User: The target is a PadR family transcriptional regulator, possibly just one domain of it: MSLDVGIWRTELRRGLVELCVLAVLRDGEAYGYQIVEQLKRDARMDFTESTVYPVLARLHRDKYLTERRVRSAAGPPRRYFCLTETGCQRLEEMVCQWNEVSDRIRHLIHKGVA

The starting binder is a nanobody, numbered sequentially along its chain: QVQLQESGGGLVQAGGSLRLSCAAAGRTSSIRSIGWFRQAPGKEREFVGTMLFAIDLAYYADSVKGRFIISRDNAKNTVYLQMNSLKPEDTAVYYCAARTPSRGGGGEYNYWGQGTQVTVSS

How does it sit?

Reply: Structures and outcomes here are computed, not measured, with each effect resting on how a prediction rates the interface.

The nanobody lies mainly along the target helix spanning E85 to C96. In CDR2, L52 and L57 rest on target C88, while Y59 lies against T84 and E85. I55 packs against target L91, E92 and V95, and both I55 and D56 make backbone hydrogen bonds to target R26. Framework F47 meets target E85. R32 in CDR1 and R99 in CDR3 form salt bridges with target E93 and E92, respectively.

User: The first trial is G105->P in CDR3, where the glycine grazes target E93. What happens?

Reply: Predicted binding is essentially unchanged, so the starting design stays the baseline. P105 has no lasting target contact, and this peripheral spot seems to tolerate a stiffer backbone.

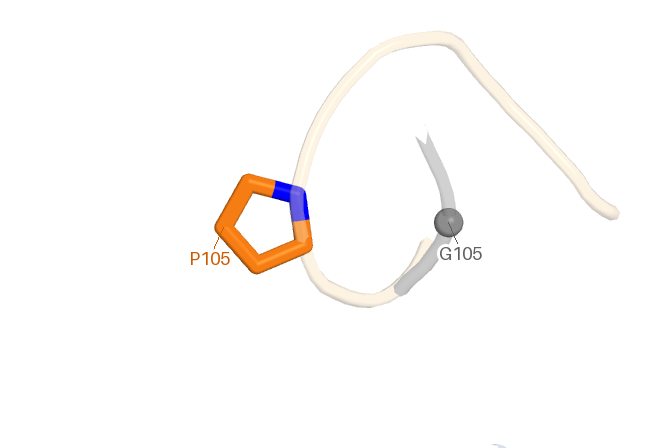
G105->P, with the old binder laid onto the new pose and no target residue near enough to draw; close-ups show old side chains in gray, new ones in orange and target residues in blue. Dashes in these pictures mark polar contacts in a single prediction; the text follows the consensus of the predictions, so the two can differ.

User: What about A54->I + I55->H? A54 skims target E92, V95 and C96, and I55 sits against L91, E92 and V95.

Reply: The pair badly underperforms in silico and yields no reliable pose. Polar histidine may suit the greasy L91 and V95 patch poorly, or isoleucine may crowd position 54.

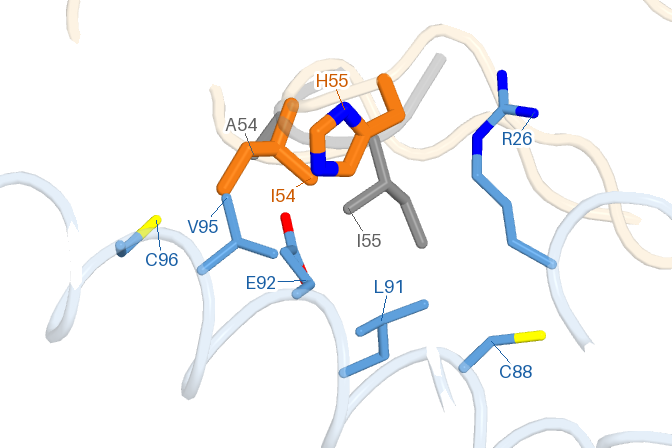
A54->I + I55->H laid onto the baseline pose, near target L91, E92, V95 and C96.

User: And L52->F + F53->K? L52 rests on target C88, while F53 hardly reaches E92.

Reply: This ranks far higher and becomes the baseline. F52 spreads across target E85, C88, Q89 and E92, and the backbones of K53 and A54 hydrogen-bond to E92. Binder T50 gains a hydrogen bond to target E85, which R99 now also pairs with. The broad ring plausibly covers the helix better than leucine, though the substitutions are not tested separately.

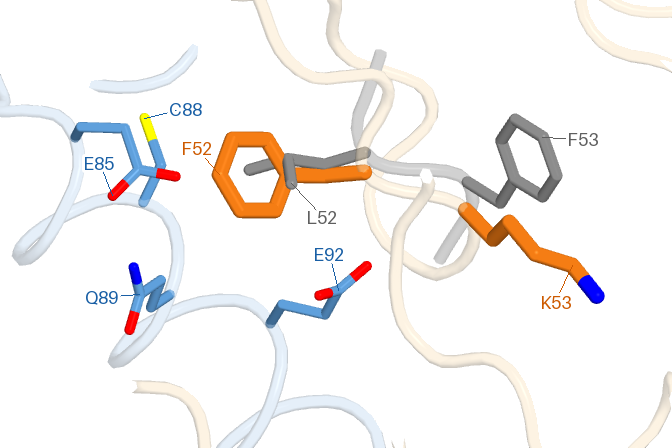
L52->F + F53->K beside target E85, C88, Q89 and E92.

User: Next is F52->K + K53->R, replacing that ring on the helix and the lysine whose backbone binds target E92.

Reply: Predicted binding is sharply reduced, with no dependable pose. Since lysine to arginine is conservative, losing the ring is the likelier cause, even with acidic target residues nearby.

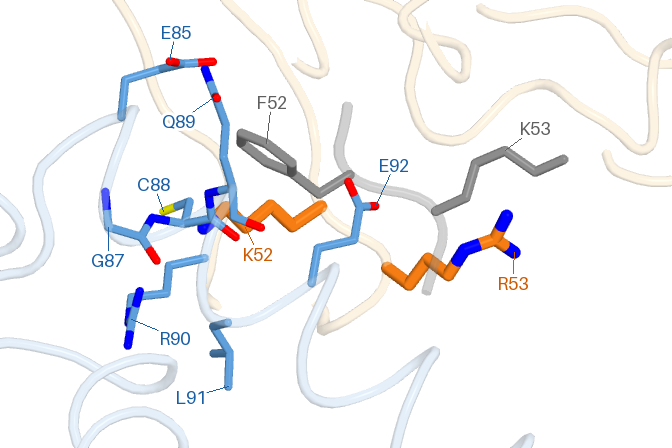
F52->K + K53->R laid onto the baseline pose, near target E85, C88, Q89 and E92.

User: How does R99->T + Y109->H fare? In CDR3, R99 pairs with target E85 and leans on Q89, while Y109 hydrogen-bonds to E85.

Reply: It ranks lower. Neither replacement keeps a stable target contact, and F52 slips off E85. The shorter side chains probably cannot reach that glutamate.

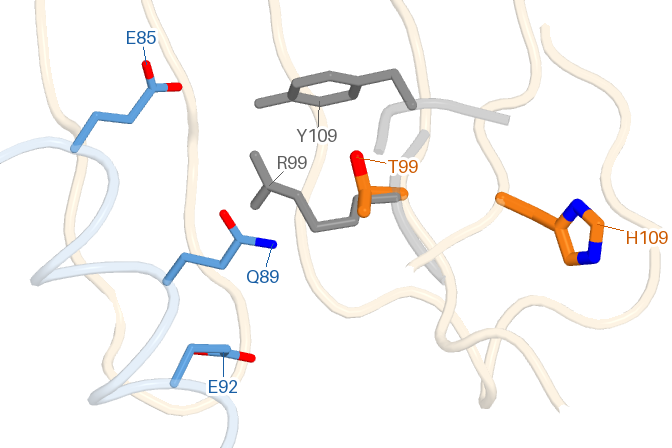
R99->T + Y109->H with target E85, Q89 and E92.

User: Then S33->A + K53->F? S33 in CDR1 brushes target E92, which the K53 backbone binds.

Reply: The ranking holds about level, and the baseline stays. A33 makes no regular contact and F53 only grazes target E92, while the I55 backbone picks up a bond there. Lysine seems dispensable, which points toward F52 as the source of the earlier gain.

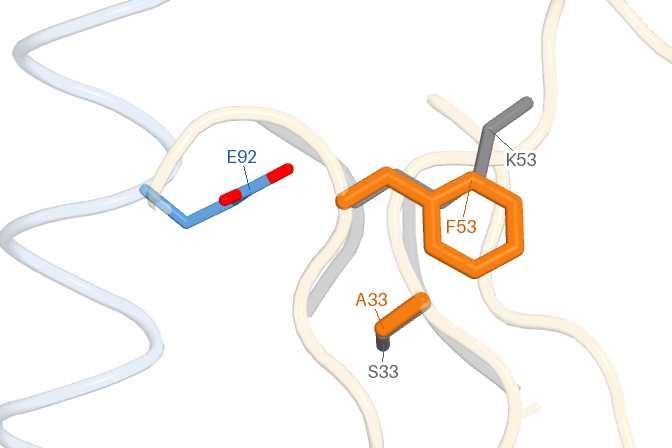
S33->A + K53->F near target E92.

User: What of S33->Y + Y59->H? S33 is at the fringe of target E92, and Y59 covers T84, E85 and C88.

Reply: This ranks far lower, and no trustworthy pose emerges. Tyrosine could be too bulky at 33, or histidine a poorer cover at 59; the pair cannot separate these explanations.

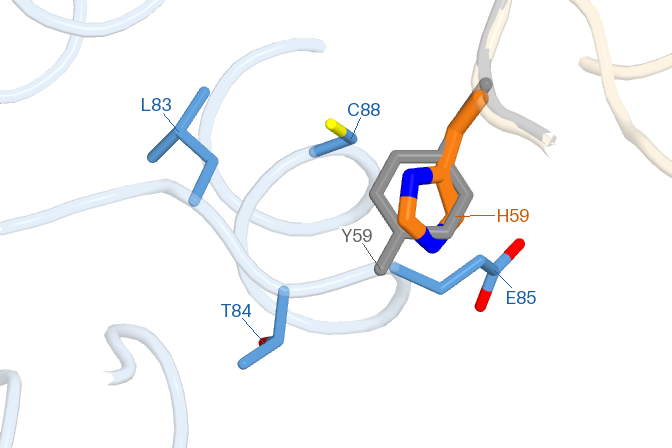
Y59->H from this pair, laid onto the baseline pose near target L83, T84, E85 and C88.

User: Now A54->N alone. The alanine nestles against target E92 and bonds to it through its backbone.

Reply: The variant underperforms in silico. N54 adds a hydrogen bond to target E92 and reaches C96, but F52 loses E85 and the G107 backbone loses its bond to target Q89. The larger residue may nudge the binder out of position.

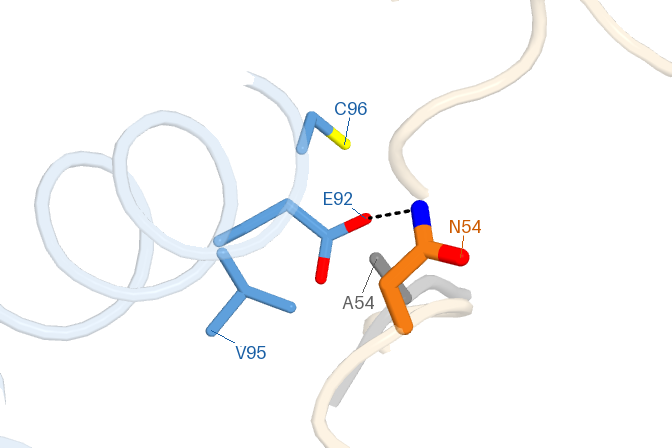
A54->N beside target E92, V95 and C96.

User: And A54->F, at that same alanine against target E92?

Reply: Predicted binding is reduced. F54 keeps the backbone bond and extends to target C96, but the G107 bond to Q89 again disappears. Extra contact here may come at a cost elsewhere.

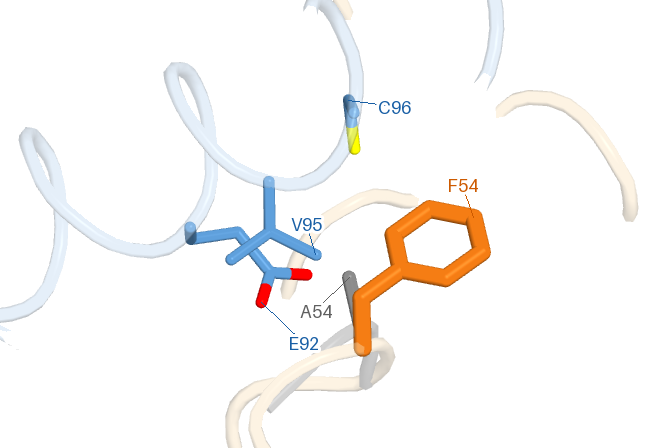
A54->F beside target E92, V95 and C96.

User: What about A54->Y + R99->T? A54 meets target E92, and R99 meets E85 and Q89.

Reply: They rank about even with the baseline, which is kept. Y54 lies on target E92 and C96, and T99 scarcely touches Q89. Binder S33 and Y109 gain hydrogen bonds to Q89, possibly offsetting lost bonds to E85. So a large residue at 54 can be accommodated in some settings.

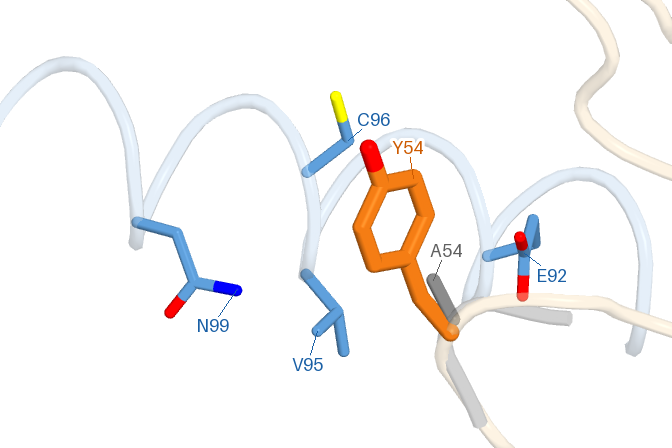
A54->Y from this pair, with target E92, V95, C96 and N99.

User: Next, N110->D, at a CDR3 residue with no regular target contact.

Reply: It outperforms the baseline in silico and replaces it. D110 stays off the target too, but R99 gains a hydrogen bond to target Q89, and I55 trades packing on E92 for a backbone bond. The effect looks indirect, perhaps through aspartate steadying CDR3.

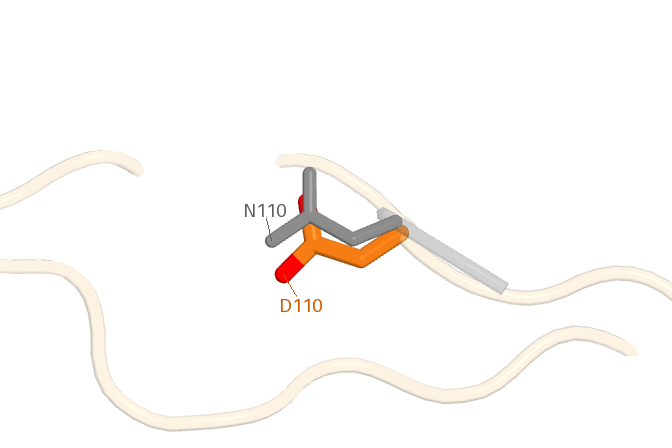
N110->D, with no target residue near enough to draw.

User: How about Y59->F, where the tyrosine lies on target T84 and E85?

Reply: Predicted binding is about the same, and tyrosine is retained. F59 covers the same residues, suggesting that the ring matters more than the hydroxyl.

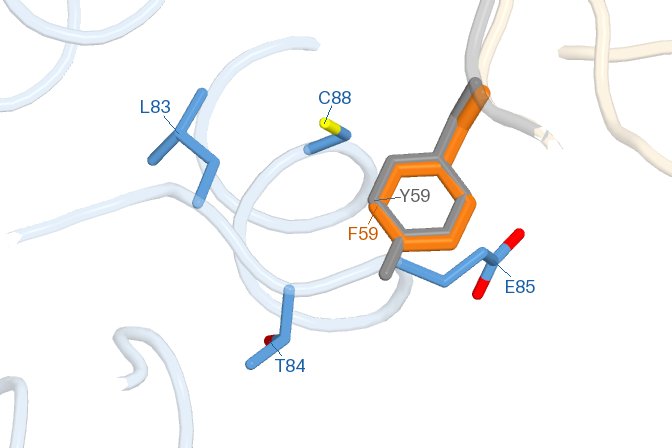
Y59->F beside target L83, T84, E85 and C88.

User: And R99->P? The arginine forms a salt bridge with target E85 and a hydrogen bond to Q89.

Reply: The design ranks lower. P99 makes no lasting target contact. Proline offers neither charge nor a hydrogen-bond donor and may also distort CDR3, which could matter since one variant tolerates threonine here.

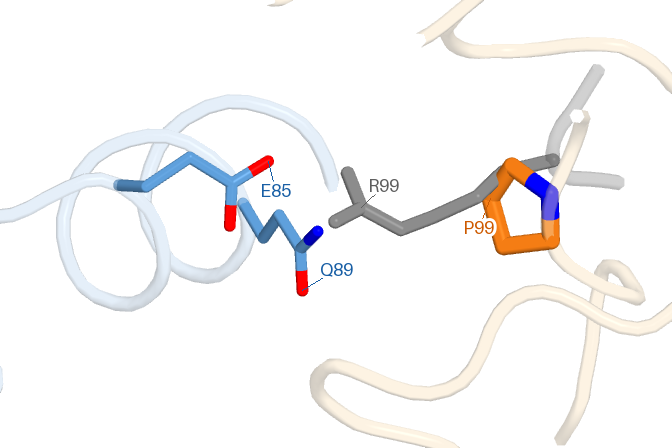
R99->P near target E85 and Q89.

User: What does D56->H + Y59->H do? D56 now only skims target R26, and Y59 rests on T84 and E85.

Reply: Predicted binding is reduced. H56 has no stable contact, and R99 loses its bond to target Q89. H59 keeps its packing, adds target C88 and bonds to the E85 backbone, so its contacts do not explain the drop. Removing a negative charge near target R26 might contribute.

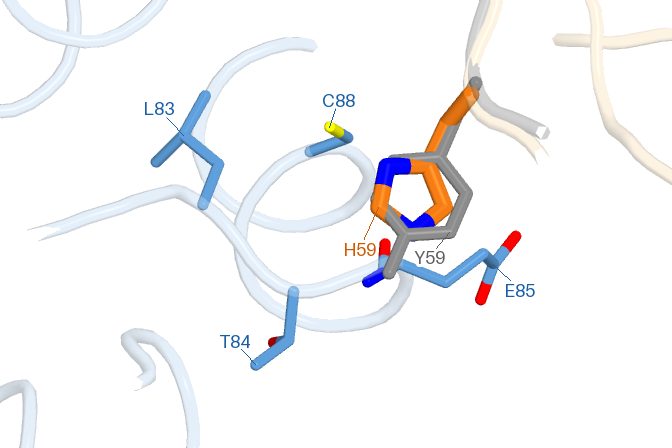
Y59->H from this pair, beside target L83, T84, E85 and C88.

User: Then K53->W + D110->N? The K53 backbone binds target E92, while D110 sits away from the target.

Reply: The combination underperforms in silico. W53 only brushes target E92, N110 stays out of contact, and T50 loses its bond to target E85. Undoing the helpful aspartate could account for this, leaving tryptophan's share uncertain.

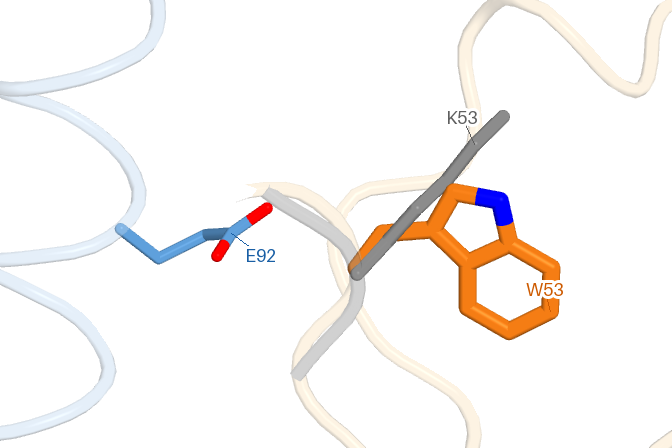
K53->W from this pair, near target E92.

User: What about D56->F + Y109->H? D56 grazes target R26, and Y109 hydrogen-bonds to E85.

Reply: This ranks below the baseline. Neither new residue holds a target contact. Losing the tyrosine's bond to E85 is a plausible cause, as is losing the charge near R26.

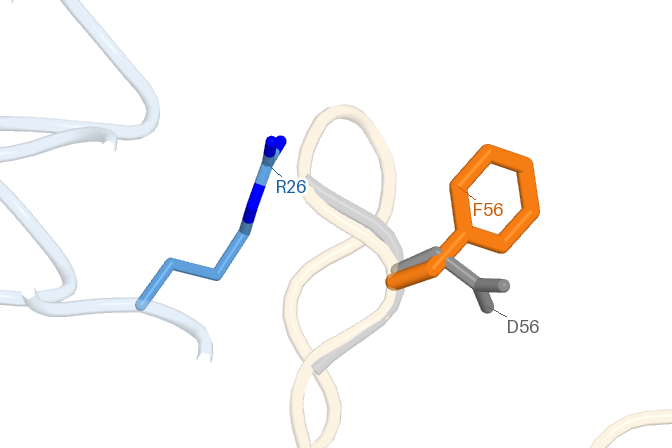
D56->F from this pair, near target R26.

User: And A54->K, replacing the alanine whose backbone binds target E92?

Reply: Predicted binding falls steeply. K54 keeps that bond and lies against target E92 and C96, but forms no salt bridge. The contacts do not explain so large a loss, though a charge placed near nonpolar target V95 may be costly.

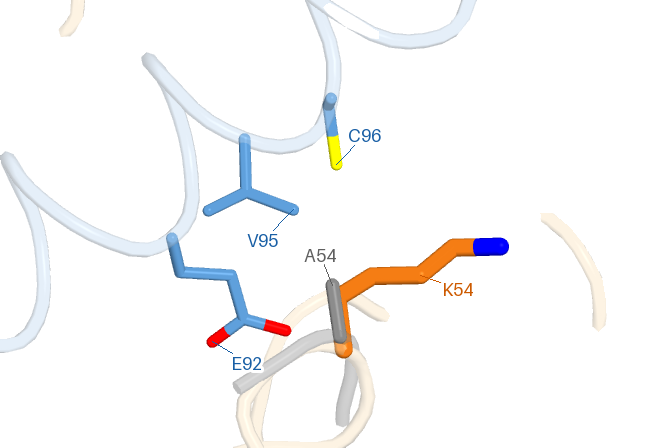
A54->K beside target E92, V95 and C96.

User: How does R32->M + A54->L fare? R32 pairs with target E93 and rests on E92 and C96, and the A54 backbone binds E92.

Reply: It ranks lower. M32 keeps the packing without the salt bridge, and L54 reaches target V95 and C96. Binder R99 leaves target E85 and Q89 for E92 and E93. That rearrangement may be unfavorable, but neither substitution can be singled out.

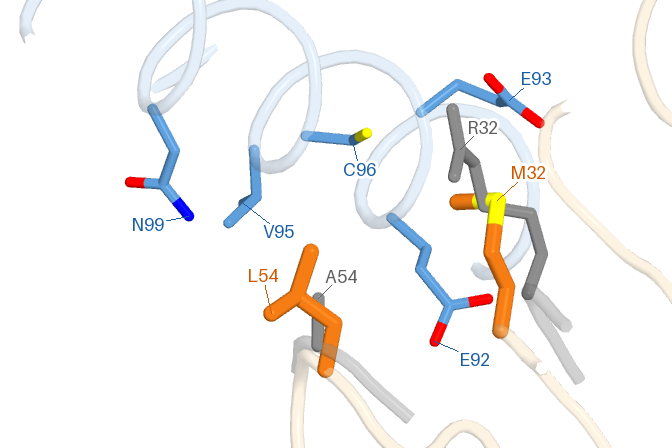
R32->M + A54->L with target E92, E93, V95, C96 and N99.

User: Which design is best overall?

Reply: The one carrying L52->F + F53->K + N110->D, which ranks far higher than the start and has a confidently predicted interface: QVQLQESGGGLVQAGGSLRLSCAAAGRTSSIRSIGWFRQAPGKEREFVGTMFKAIDLAYYADSVKGRFIISRDNAKNTVYLQMNSLKPEDTAVYYCAARTPSRGGGGEYDYWGQGTQVTVSS

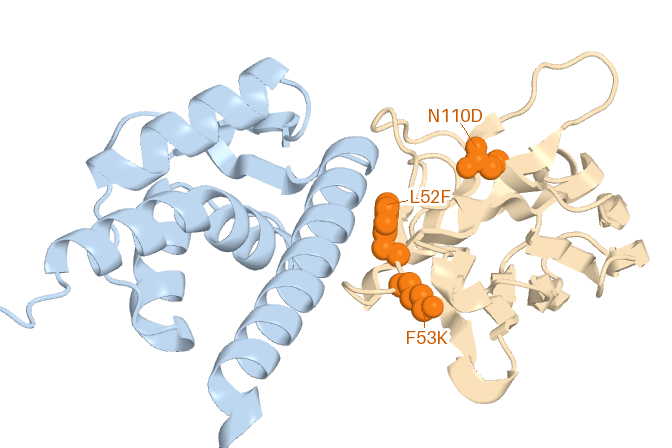
The final complex, with the target in pale blue, the binder in pale orange and side chains that differ from the start as orange spheres.

User: What does this target want from a binder?

Reply: The predictions favor nonpolar cover along the helix, with polar partners for its glutamates. That means phenylalanine at binder position 52 over target C88, isoleucine at 55 against L91 and V95, and tyrosine or phenylalanine at 59 over T84 and E85. Binder T50, R99 and Y109 supply polar bonds to target E85, and R32 pairs with E93. The backbone of 53 to 55 holds target E92, with alanine the safest choice at 54. Aspartate at 110 helps without touching the target.

The predictions generally disfavor enlarging 54, especially to lysine, and putting proline at 99. Variants replacing F52, I55, D56 or Y109, or placing histidine at 59, also rank lower, though only paired substitutions support those cautions. Added contacts alone are a poor guide, since several variants gain them and still rank lower.